# Side-chain swaps in a minibinder against a Klebsiella alpha-L-rhamnosidase

The starting design is a mostly helical, 87-residue minibinder. Its target is an alpha-L-rhamnosidase family protein from Klebsiella, possibly a single domain.

Target sequence: MLSINYQTENIIVDHLPIMVCWSTNYPQKSFSIKVYKGAELVSLIAREGNNTIVTLDAISLQSFTSYTIEVLTHGDNGENNVFKNSFYDQ

Starting design: LSAVERVIREENVSRREIREIIRYFEEGMAEEAAAERARGRSLSAAEVLRLNRISLRLLSGGGSPYNSMYIVSPEQVEEVIRELRAL

Modelled complex:
């Protein structure tokens, strides 16, 4: 079953790197992180592992632009979560 | 009390658990693929989930660890590590 979790804080970023952290209610086996500018995917990380703290450094961000981060997690028994947040690059 | 001290007290986090949490933060900052570090350690699934939840409380300044994702800076994480080491 897909769960969607939102944090709606207005995060302002003035330099890279940034770090993304989350938690799951099940043992995580893999994750992906997508960064969007509007509908355009501008960065993707996808890895197996139980990492829940990840650094984003190799992203080309435009000043004065809002971005959305999506984290998708998967477990062994079909569990998954989607986490979304936004930030503004100053 | 700082938010870090409050979380440690509320969750009754042991010194061993503090060391594991610090290591976890440092691995996240290094951008190394967290090399599979299963060798030499045998944490149960429940213990991993507990430590991940506590880690999120620490990095969010005492925020909710449930259904949450946070964006933080390495400087914020380093400050939390510094506070943890001072306990």

All structures and outcomes here are computed predictions about the interface, and none is measured.

The binder's short strand pairs with the target's backbone at Met19 and Cys21, while binder Met69 and Ile71 rest among largely nonpolar side chains. The binder's second and fourth helices cover target Ile53, Thr55 and the stretch from Cys21 to Pro27. Each trial modifies the parent sequence, meaning the best design so far. Residues belong to the binder unless assigned to the target.

## Trial 1

The swaps are Asn52 to His, Met69 to Pro and Tyr70 to Thr. Asn52 grazes target Thr52, loop residue Met69 contacts a patch including target Val20, Trp22 and Phe83, and Tyr70 pairs with target Cys21.

The modelled variant proves beneficial and becomes the parent sequence. His52 packs against target Thr52, and Thr70 preserves the backbone pairing. Pro69 keeps part of the patch and gains a backbone hydrogen bond to target Asn85. Proline may stiffen the approach to the strand, but no swap is isolated.

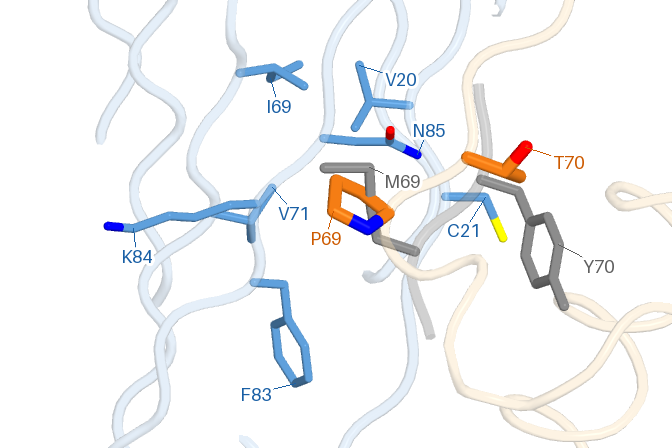
Met69 to Pro and Tyr70 to Thr near target Cys21, Phe83 and Asn85, with old side chains gray, new ones orange and target residues blue. Each close-up shows one of several predicted models, with close polar atoms joined by dashes; only those that persist from model to model count as bonds in the text.

## Trial 2

Ser68 to Glu accompanies Pro69 to Lys. Ser68 brushes target Trp22, while Pro69 sits against target Val71 and Phe83.

The predicted change in binding is a large decrease. No reliable pose emerges, perhaps because two charges are costly beside this nonpolar patch.

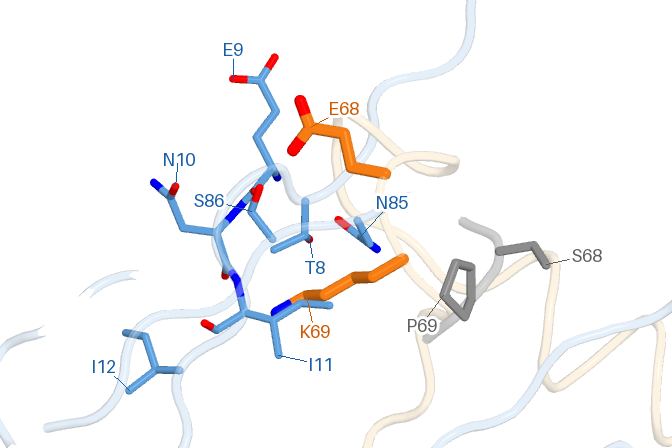
Pro69 to Lys and Ser68 to Glu, overlaid on the parent's pose, near target Ile11 and Asn85.

## Trial 3

This trial combines Gly28 to Ala, Glu36 to Asp and Ile71 to Gln. Gly28's backbone hydrogen-bonds to target Thr55, Glu36 lacks a steady partner, and Ile71 contacts target Ile11, Ile18, Ile69 and Phe87.

The swaps are expected to make the binder far less potent. Its placement becomes uncertain. An amide among hydrophobic side chains is a plausible cause, as is crowding at position 28.

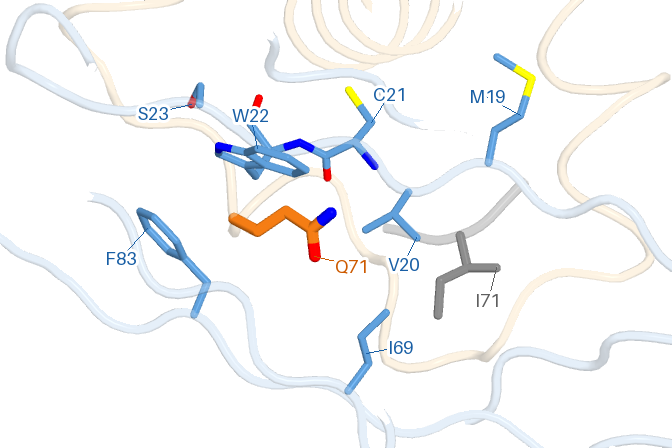
Ile71 to Gln, overlaid on the parent's pose, near target Val20, Ile69 and Phe83.

## Trial 4

Leu59 to Tyr is paired with Glu75 to Ala. Leu59, in the fourth helix, touches target Cys21, and Glu75, in the fifth, hydrogen-bonds to target His15.

Adopting both would bring a large predicted loss of binding. The complex has no dependable arrangement. Tyrosine may be too bulky, and alanine's methyl cannot hydrogen-bond.

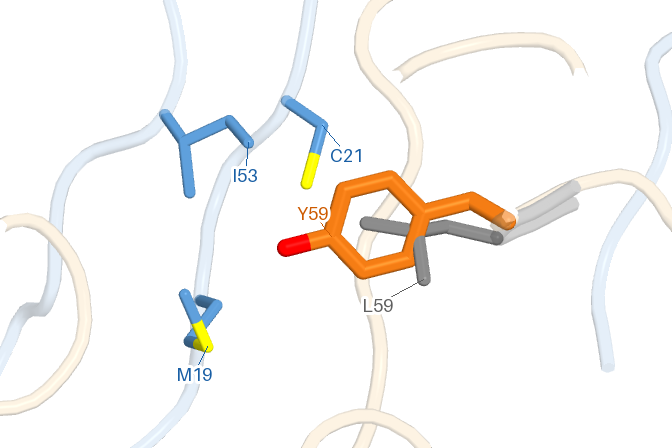
Leu59 to Tyr near target Met19, Cys21 and Ile53.

## Trial 5

The swaps are Ser64 to Glu and Thr70 to Glu. Ser64 has no lasting target contact, and Thr70 pairs with target Cys21.

Predicted affinity is greatly reduced. The pairing survives and Glu64 finds no partner, so the contacts leave the loss unexplained.

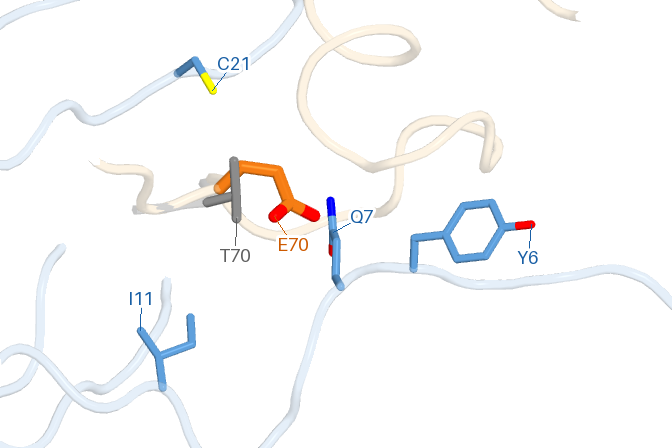
Thr70 to Glu near target Tyr6, Gln7, Ile11 and Cys21.

## Trial 6

Glu31 to Ala, Leu49 to Tyr and Ile71 to Val come together. Glu31 touches target Thr55, Leu49 covers target Asn25 to Pro27, and Ile71 occupies its hydrophobic cluster.

Relative to the parent sequence, computed affinity falls. Tyr49 keeps leucine's partners, but Ala31 loses its contact and Val71 no longer reaches target Ile69 or Phe87. The shorter side chains probably leave gaps.

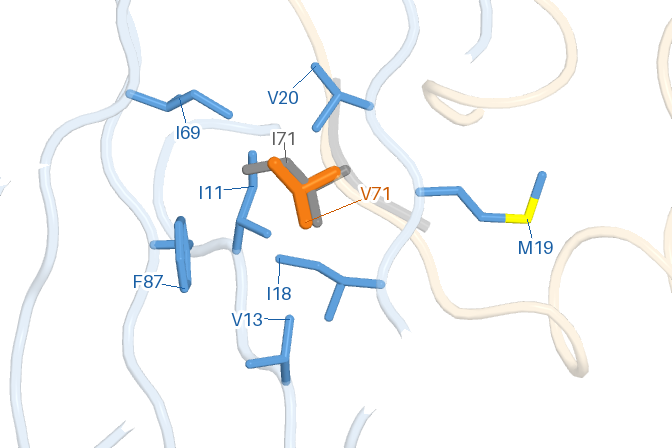
Ile71 to Val near target Ile11, Ile18, Ile69 and Phe87.

## Trial 7

This variant carries Ala45 to Leu, Leu59 to Lys and Val77 to Ala. Ala45 skims target Pro27, Leu59 meets target Cys21, and Val77 rests on target Met19.

In the model, the combination is strongly detrimental. No convincing pose forms, possibly because it puts a charge beside target Cys21 and thins the packing on target Met19.

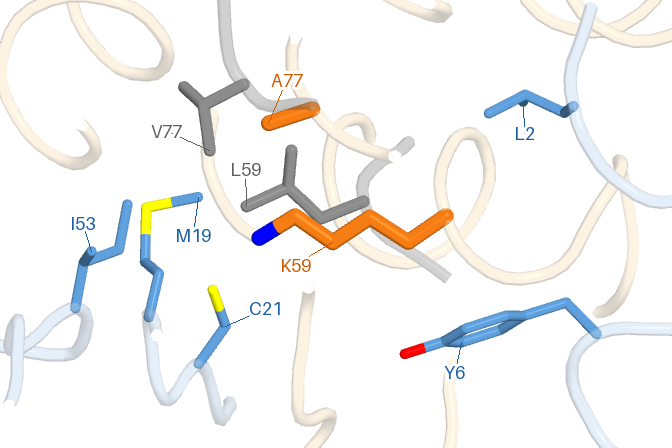
Leu59 to Lys and Val77 to Ala near target Met19, Cys21 and Ile53.

## Trial 8

Ala33 to Glu accompanies Tyr66 to Glu. Ala33, in the third helix, lightly touches target Asn51, and Tyr66 has no steady contact.

The predicted change in binding is an increase, and both swaps carry forward. Glu33 forms a salt bridge with target Arg47, His52 gains a hydrogen bond to target Thr52, and Glu66 stays unengaged. Charge pairing is a likely contributor, though it is not tested alone.

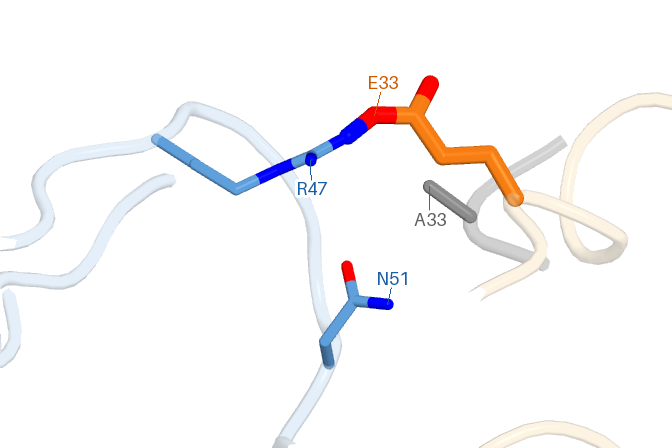
Ala33 to Glu near target Arg47 and Asn51.

## Trial 9

The swaps are Leu49 to Tyr, Ser55 to Ile and Pro69 to Ser. Leu49 lies over target Asn25 to Pro27, Ser55 is unengaged, and Pro69 contacts target Val71 and Phe83 to Asn85.

The binder is expected to become much less potent. The pose shifts, Ile55 reaches target Ile53, and Ser69 hydrogen-bonds to target Gln7 and Asn85. These gains apparently fail to offset Tyr49 pulling away from its loop and Ser69 leaving target Val71.

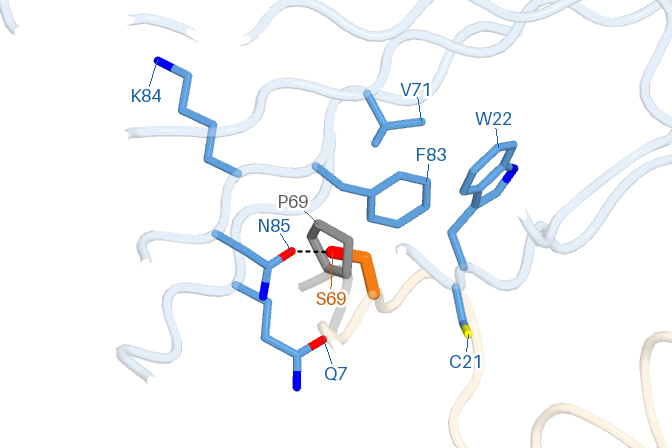
Pro69 to Ser near target Gln7, Trp22, Phe83 and Asn85.

## Trial 10

Arg53 to Pro joins Leu59 to Arg, both in the fourth helix. Arg53 grazes target Ser23, and Leu59 packs against target Cys21.

With these swaps, modelled binding would suffer a large loss. The pose is unresolved. Proline could break the helix, and arginine brings charge to a nonpolar contact.

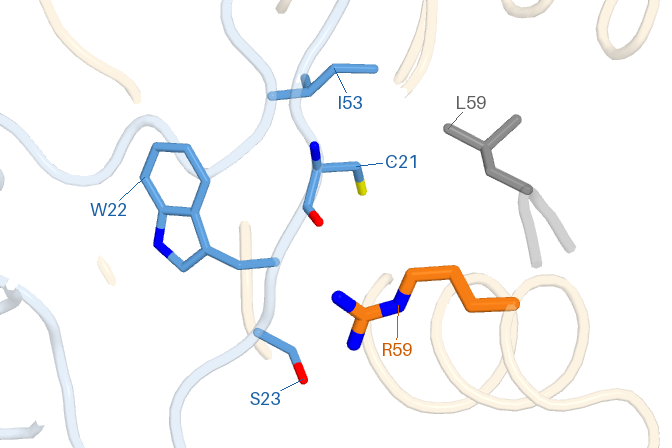
Leu59 to Arg, overlaid on the parent's pose, near target Cys21 and Ile53.

## Trial 11

This trial combines Leu56 to Phe, Ser64 to Gly and Pro69 to Ala. Leu56 touches target Cys21 and Trp22, Ser64 has no regular partner, and Pro69 covers the patch around target Phe83.

Predicted affinity is essentially unchanged, and the parent sequence stays. Phe56 extends to target Ser23, while Ala69 loses its packing but retains the backbone bond to target Asn85. Gains and losses may cancel.

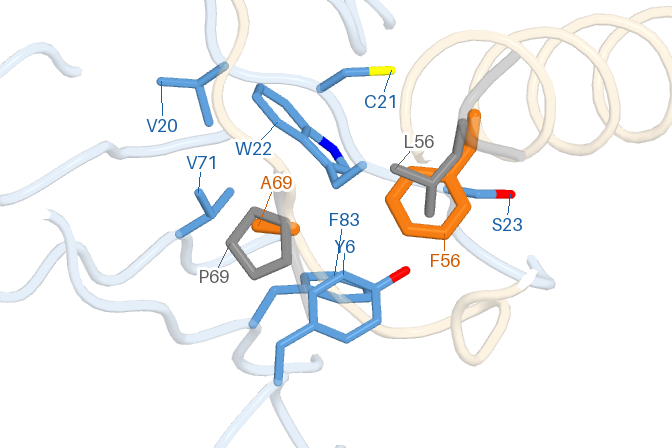
Pro69 to Ala and Leu56 to Phe near target Cys21, Trp22, Ser23 and Phe83.

## Trial 12

The swaps are Gly28 to Asn, Val72 to Ala and Glu75 to Ala. Gly28 bonds to target Thr55, Val72 pairs with and packs against target Met19, and Glu75 bonds to target His15.

Computed affinity falls steeply. The binder shifts, Asn28 touches target Ile53 instead of Thr55, Ala72 keeps only its backbone pairing, and Ala75 loses its partner. Any of these losses could contribute.

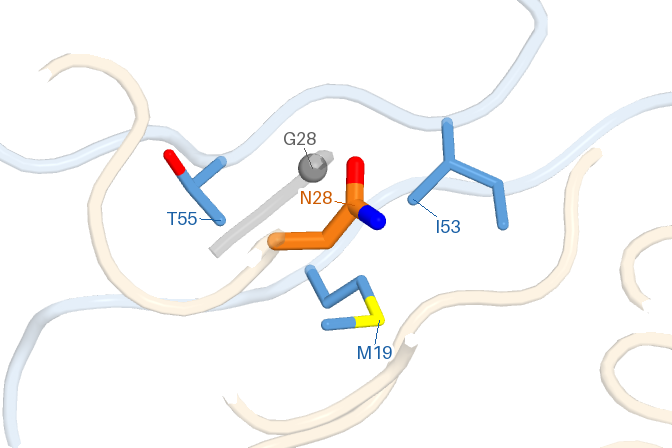
Gly28 to Asn near target Met19, Ile53 and Thr55.

## Trial 13

Leu59 to Gln is paired with Asn67 to Tyr. Leu59 contacts target Cys21, while Asn67 brushes target Phe83 and Lys84.

The modelled verdict is strongly detrimental. As with every earlier replacement of Leu59, no trustworthy pose appears. This suggests a need for a compact hydrophobic side chain, although other swaps always accompany the change.

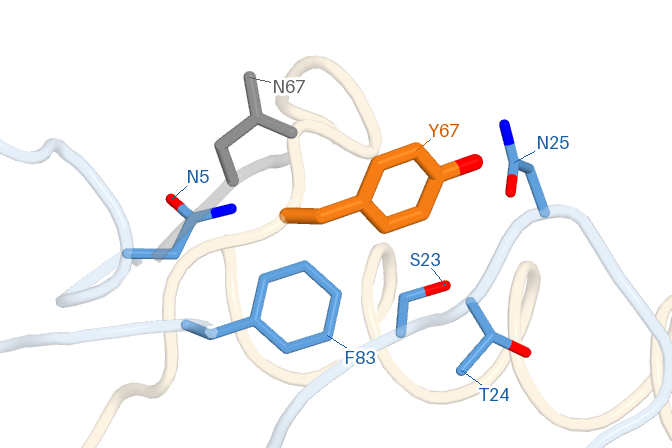
Asn67 to Tyr near target Asn5, Ser23 and Phe83.

## Trial 14

Pro69 to Phe accompanies Pro74 to Val. Pro69 adjoins target Phe83 and Asn85, while Pro74, in the fifth helix, touches target Pro17 and Met19.

The predicted change in binding is a decrease. Val74 keeps both partners. Phe69 reaches target Val20 and Ile69 but forfeits the backbone bond to target Asn85, which may matter more than added bulk.

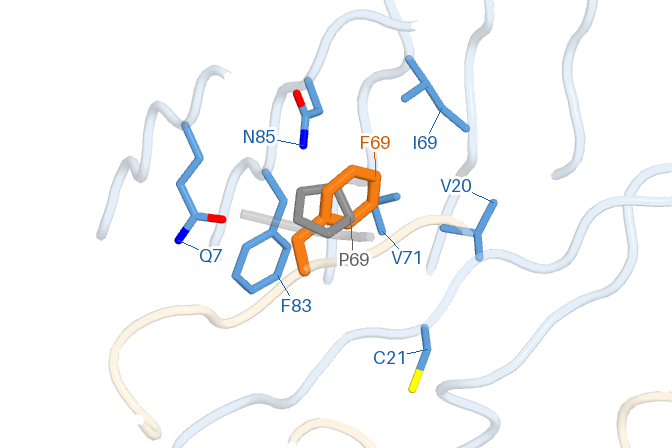
Pro69 to Phe near target Val20, Ile69, Phe83 and Asn85.

## Trial 15

The swaps are Glu66 to Gln and Glu75 to Ala. Glu66 has no steady partner, and Glu75 hydrogen-bonds to target His15.

The pair is predicted to leave the binder far less potent. The pose moves, Gln66 only skims target Ser23 and Phe83, and the bond to target His15 disappears. That bond is the likelier cause, since both previous Ala75 variants also fare poorly.

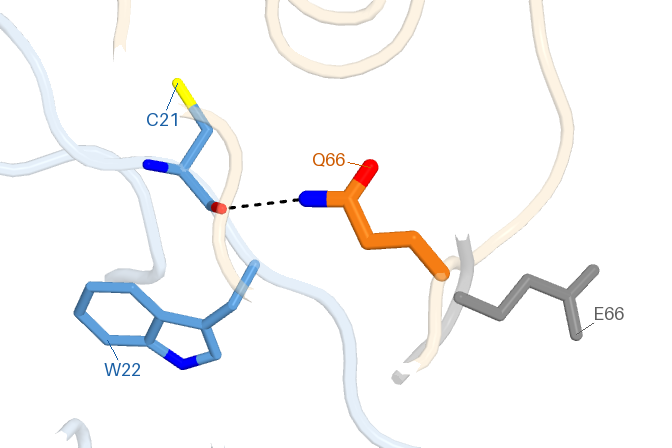
Glu66 to Gln near target Cys21 and Trp22.

## Trial 16

Pro69 to Glu joins Glu75 to Gln. Pro69 lies against target Val71 and Phe83, and Glu75 engages target His15.

Taking on both would cause a large predicted loss of binding. No clear pose results. A carboxylate probably suits the nonpolar patch poorly, and neutral glutamine may be a weaker partner for histidine.

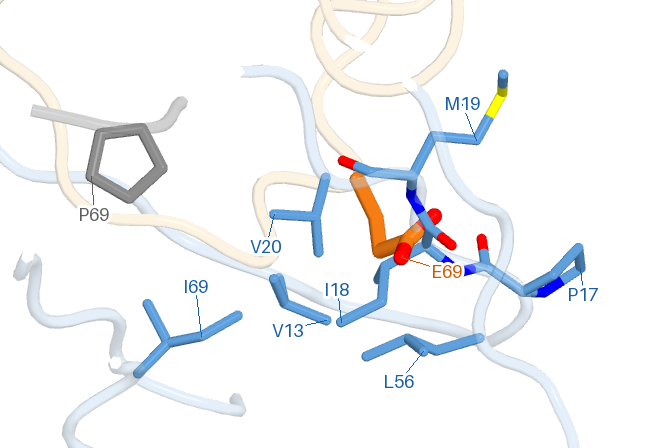
Pro69 to Glu, overlaid on the parent's pose, near target Ile18, Val20 and Ile69.

## Trial 17

Gly40 to Leu accompanies Leu56 to Phe. Gly40, in the third helix, makes no lasting contact, while Leu56 touches target Cys21 and Trp22.

Predicted affinity is improved, making this the parent sequence. Leu40 meets target Asn50, and Phe56 adds target Ser23. His52 exchanges its bond to target Thr52 for bonds to target Thr24 and the Asn50 backbone. Larger side chains plausibly fill space along these loops, but Phe56 also appears in the neutral trial 11, so credit remains uncertain.

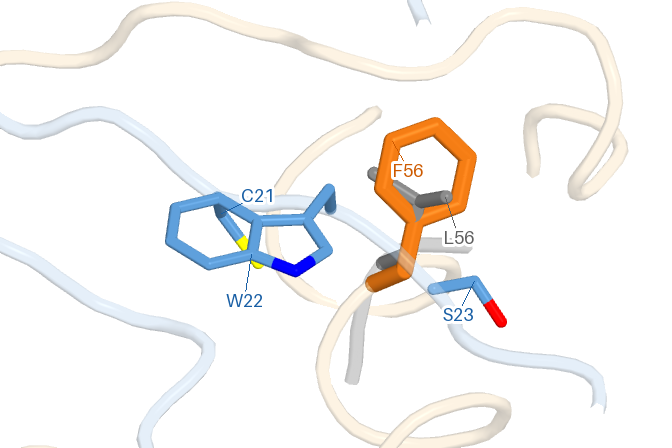
Leu56 to Phe near target Cys21, Trp22 and Ser23.

## Trial 18

The swaps are Phe25 to Leu and Arg53 to Gln. Phe25 packs against target Ile53, and Arg53 grazes target Ser23.

Modelled affinity falls sharply. Leu25 scarcely reaches target Ile53, and although Gln53 bonds to the backbone of target Thr24, His52 loses its bond to that residue. Lost aromatic packing may contribute, as may losing Arg53, also replaced in trial 10.

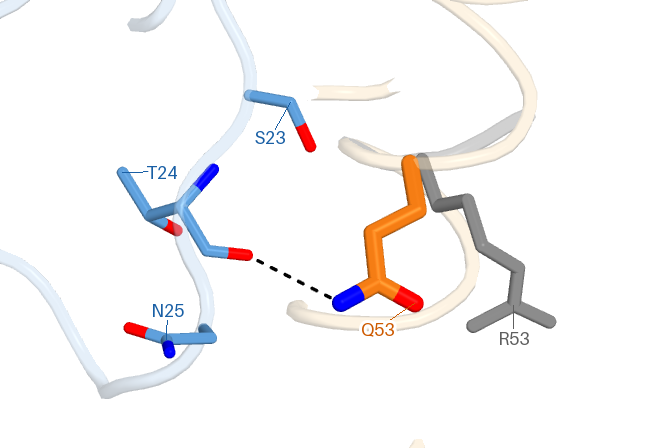
Arg53 to Gln near target Ser23, Thr24 and Asn25.

## Trial 19

Tyr24 to Thr is paired with Pro69 to Ala. Tyr24 hydrogen-bonds to target Thr52 and packs against target Ile53, while Pro69 contacts target Val20, Val71 and Phe83 to Asn85.

The computed effect is inconsequential, so neither swap is kept. Thr24 loses tyrosine's bonds, but Ala69 makes backbone bonds to target Lys84 and Asn85, and Glu33 engages target Asn51. These contacts may compensate.

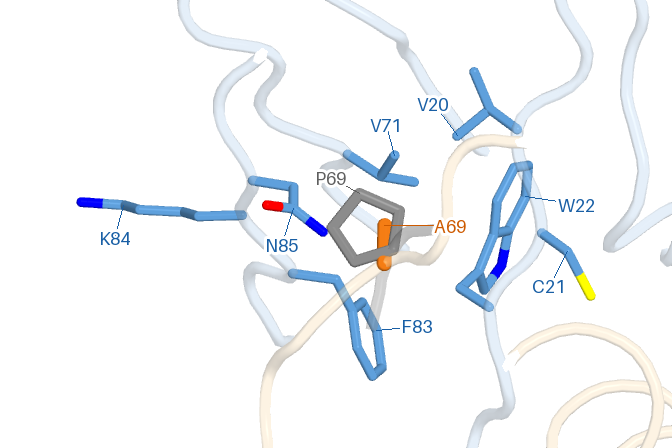
Pro69 to Ala near target Val20, Phe83, Lys84 and Asn85.

## The final design and what the target favors

The best design comes from trial 17 and carries Glu33, Leu40, His52, Phe56, Glu66, Pro69 and Thr70. It is predicted to bind far better than the starting design, with a confidently modelled interface.

Final design: LSAVERVIREENVSRREIREIIRYFEEGMAEEEAAERARLRSLSAAEVLRLHRISFRLLSGGGSPENSPTIVSPEQVEEVIRELRAL

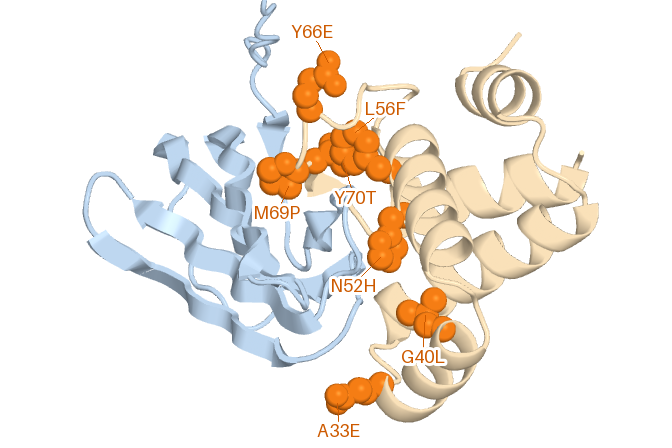
The whole final complex, with the target pale blue, the binder pale orange and side chains that differ from the start as orange spheres.

The predictions favor a strand, at binder positions 70 to 72, paired with target Met19 and Cys21 and surrounded by nonpolar packing. That means isoleucine at 71 for target Ile18, Ile69 and Phe87, leucine at 59 for target Cys21, phenylalanine at 25 for target Ile53, and Pro74 and Val77 over target Met19. Position 69 suits proline and tolerates alanine, both compact and able to keep the backbone bond to target Asn85.

Around this core, the models favor Gly28 against target Thr55, Glu75 for target His15, and Leu40, His52 and Phe56 along the target's loops. Glu33 arrives with a predicted gain, although its salt bridge is absent from the final model.

The predictions disfavor polar or charged side chains at 59, 69 and 71, any side chain at 28, and replacement of Arg53 or Glu75. Because every trial combines swaps, each of these preferences remains an inference.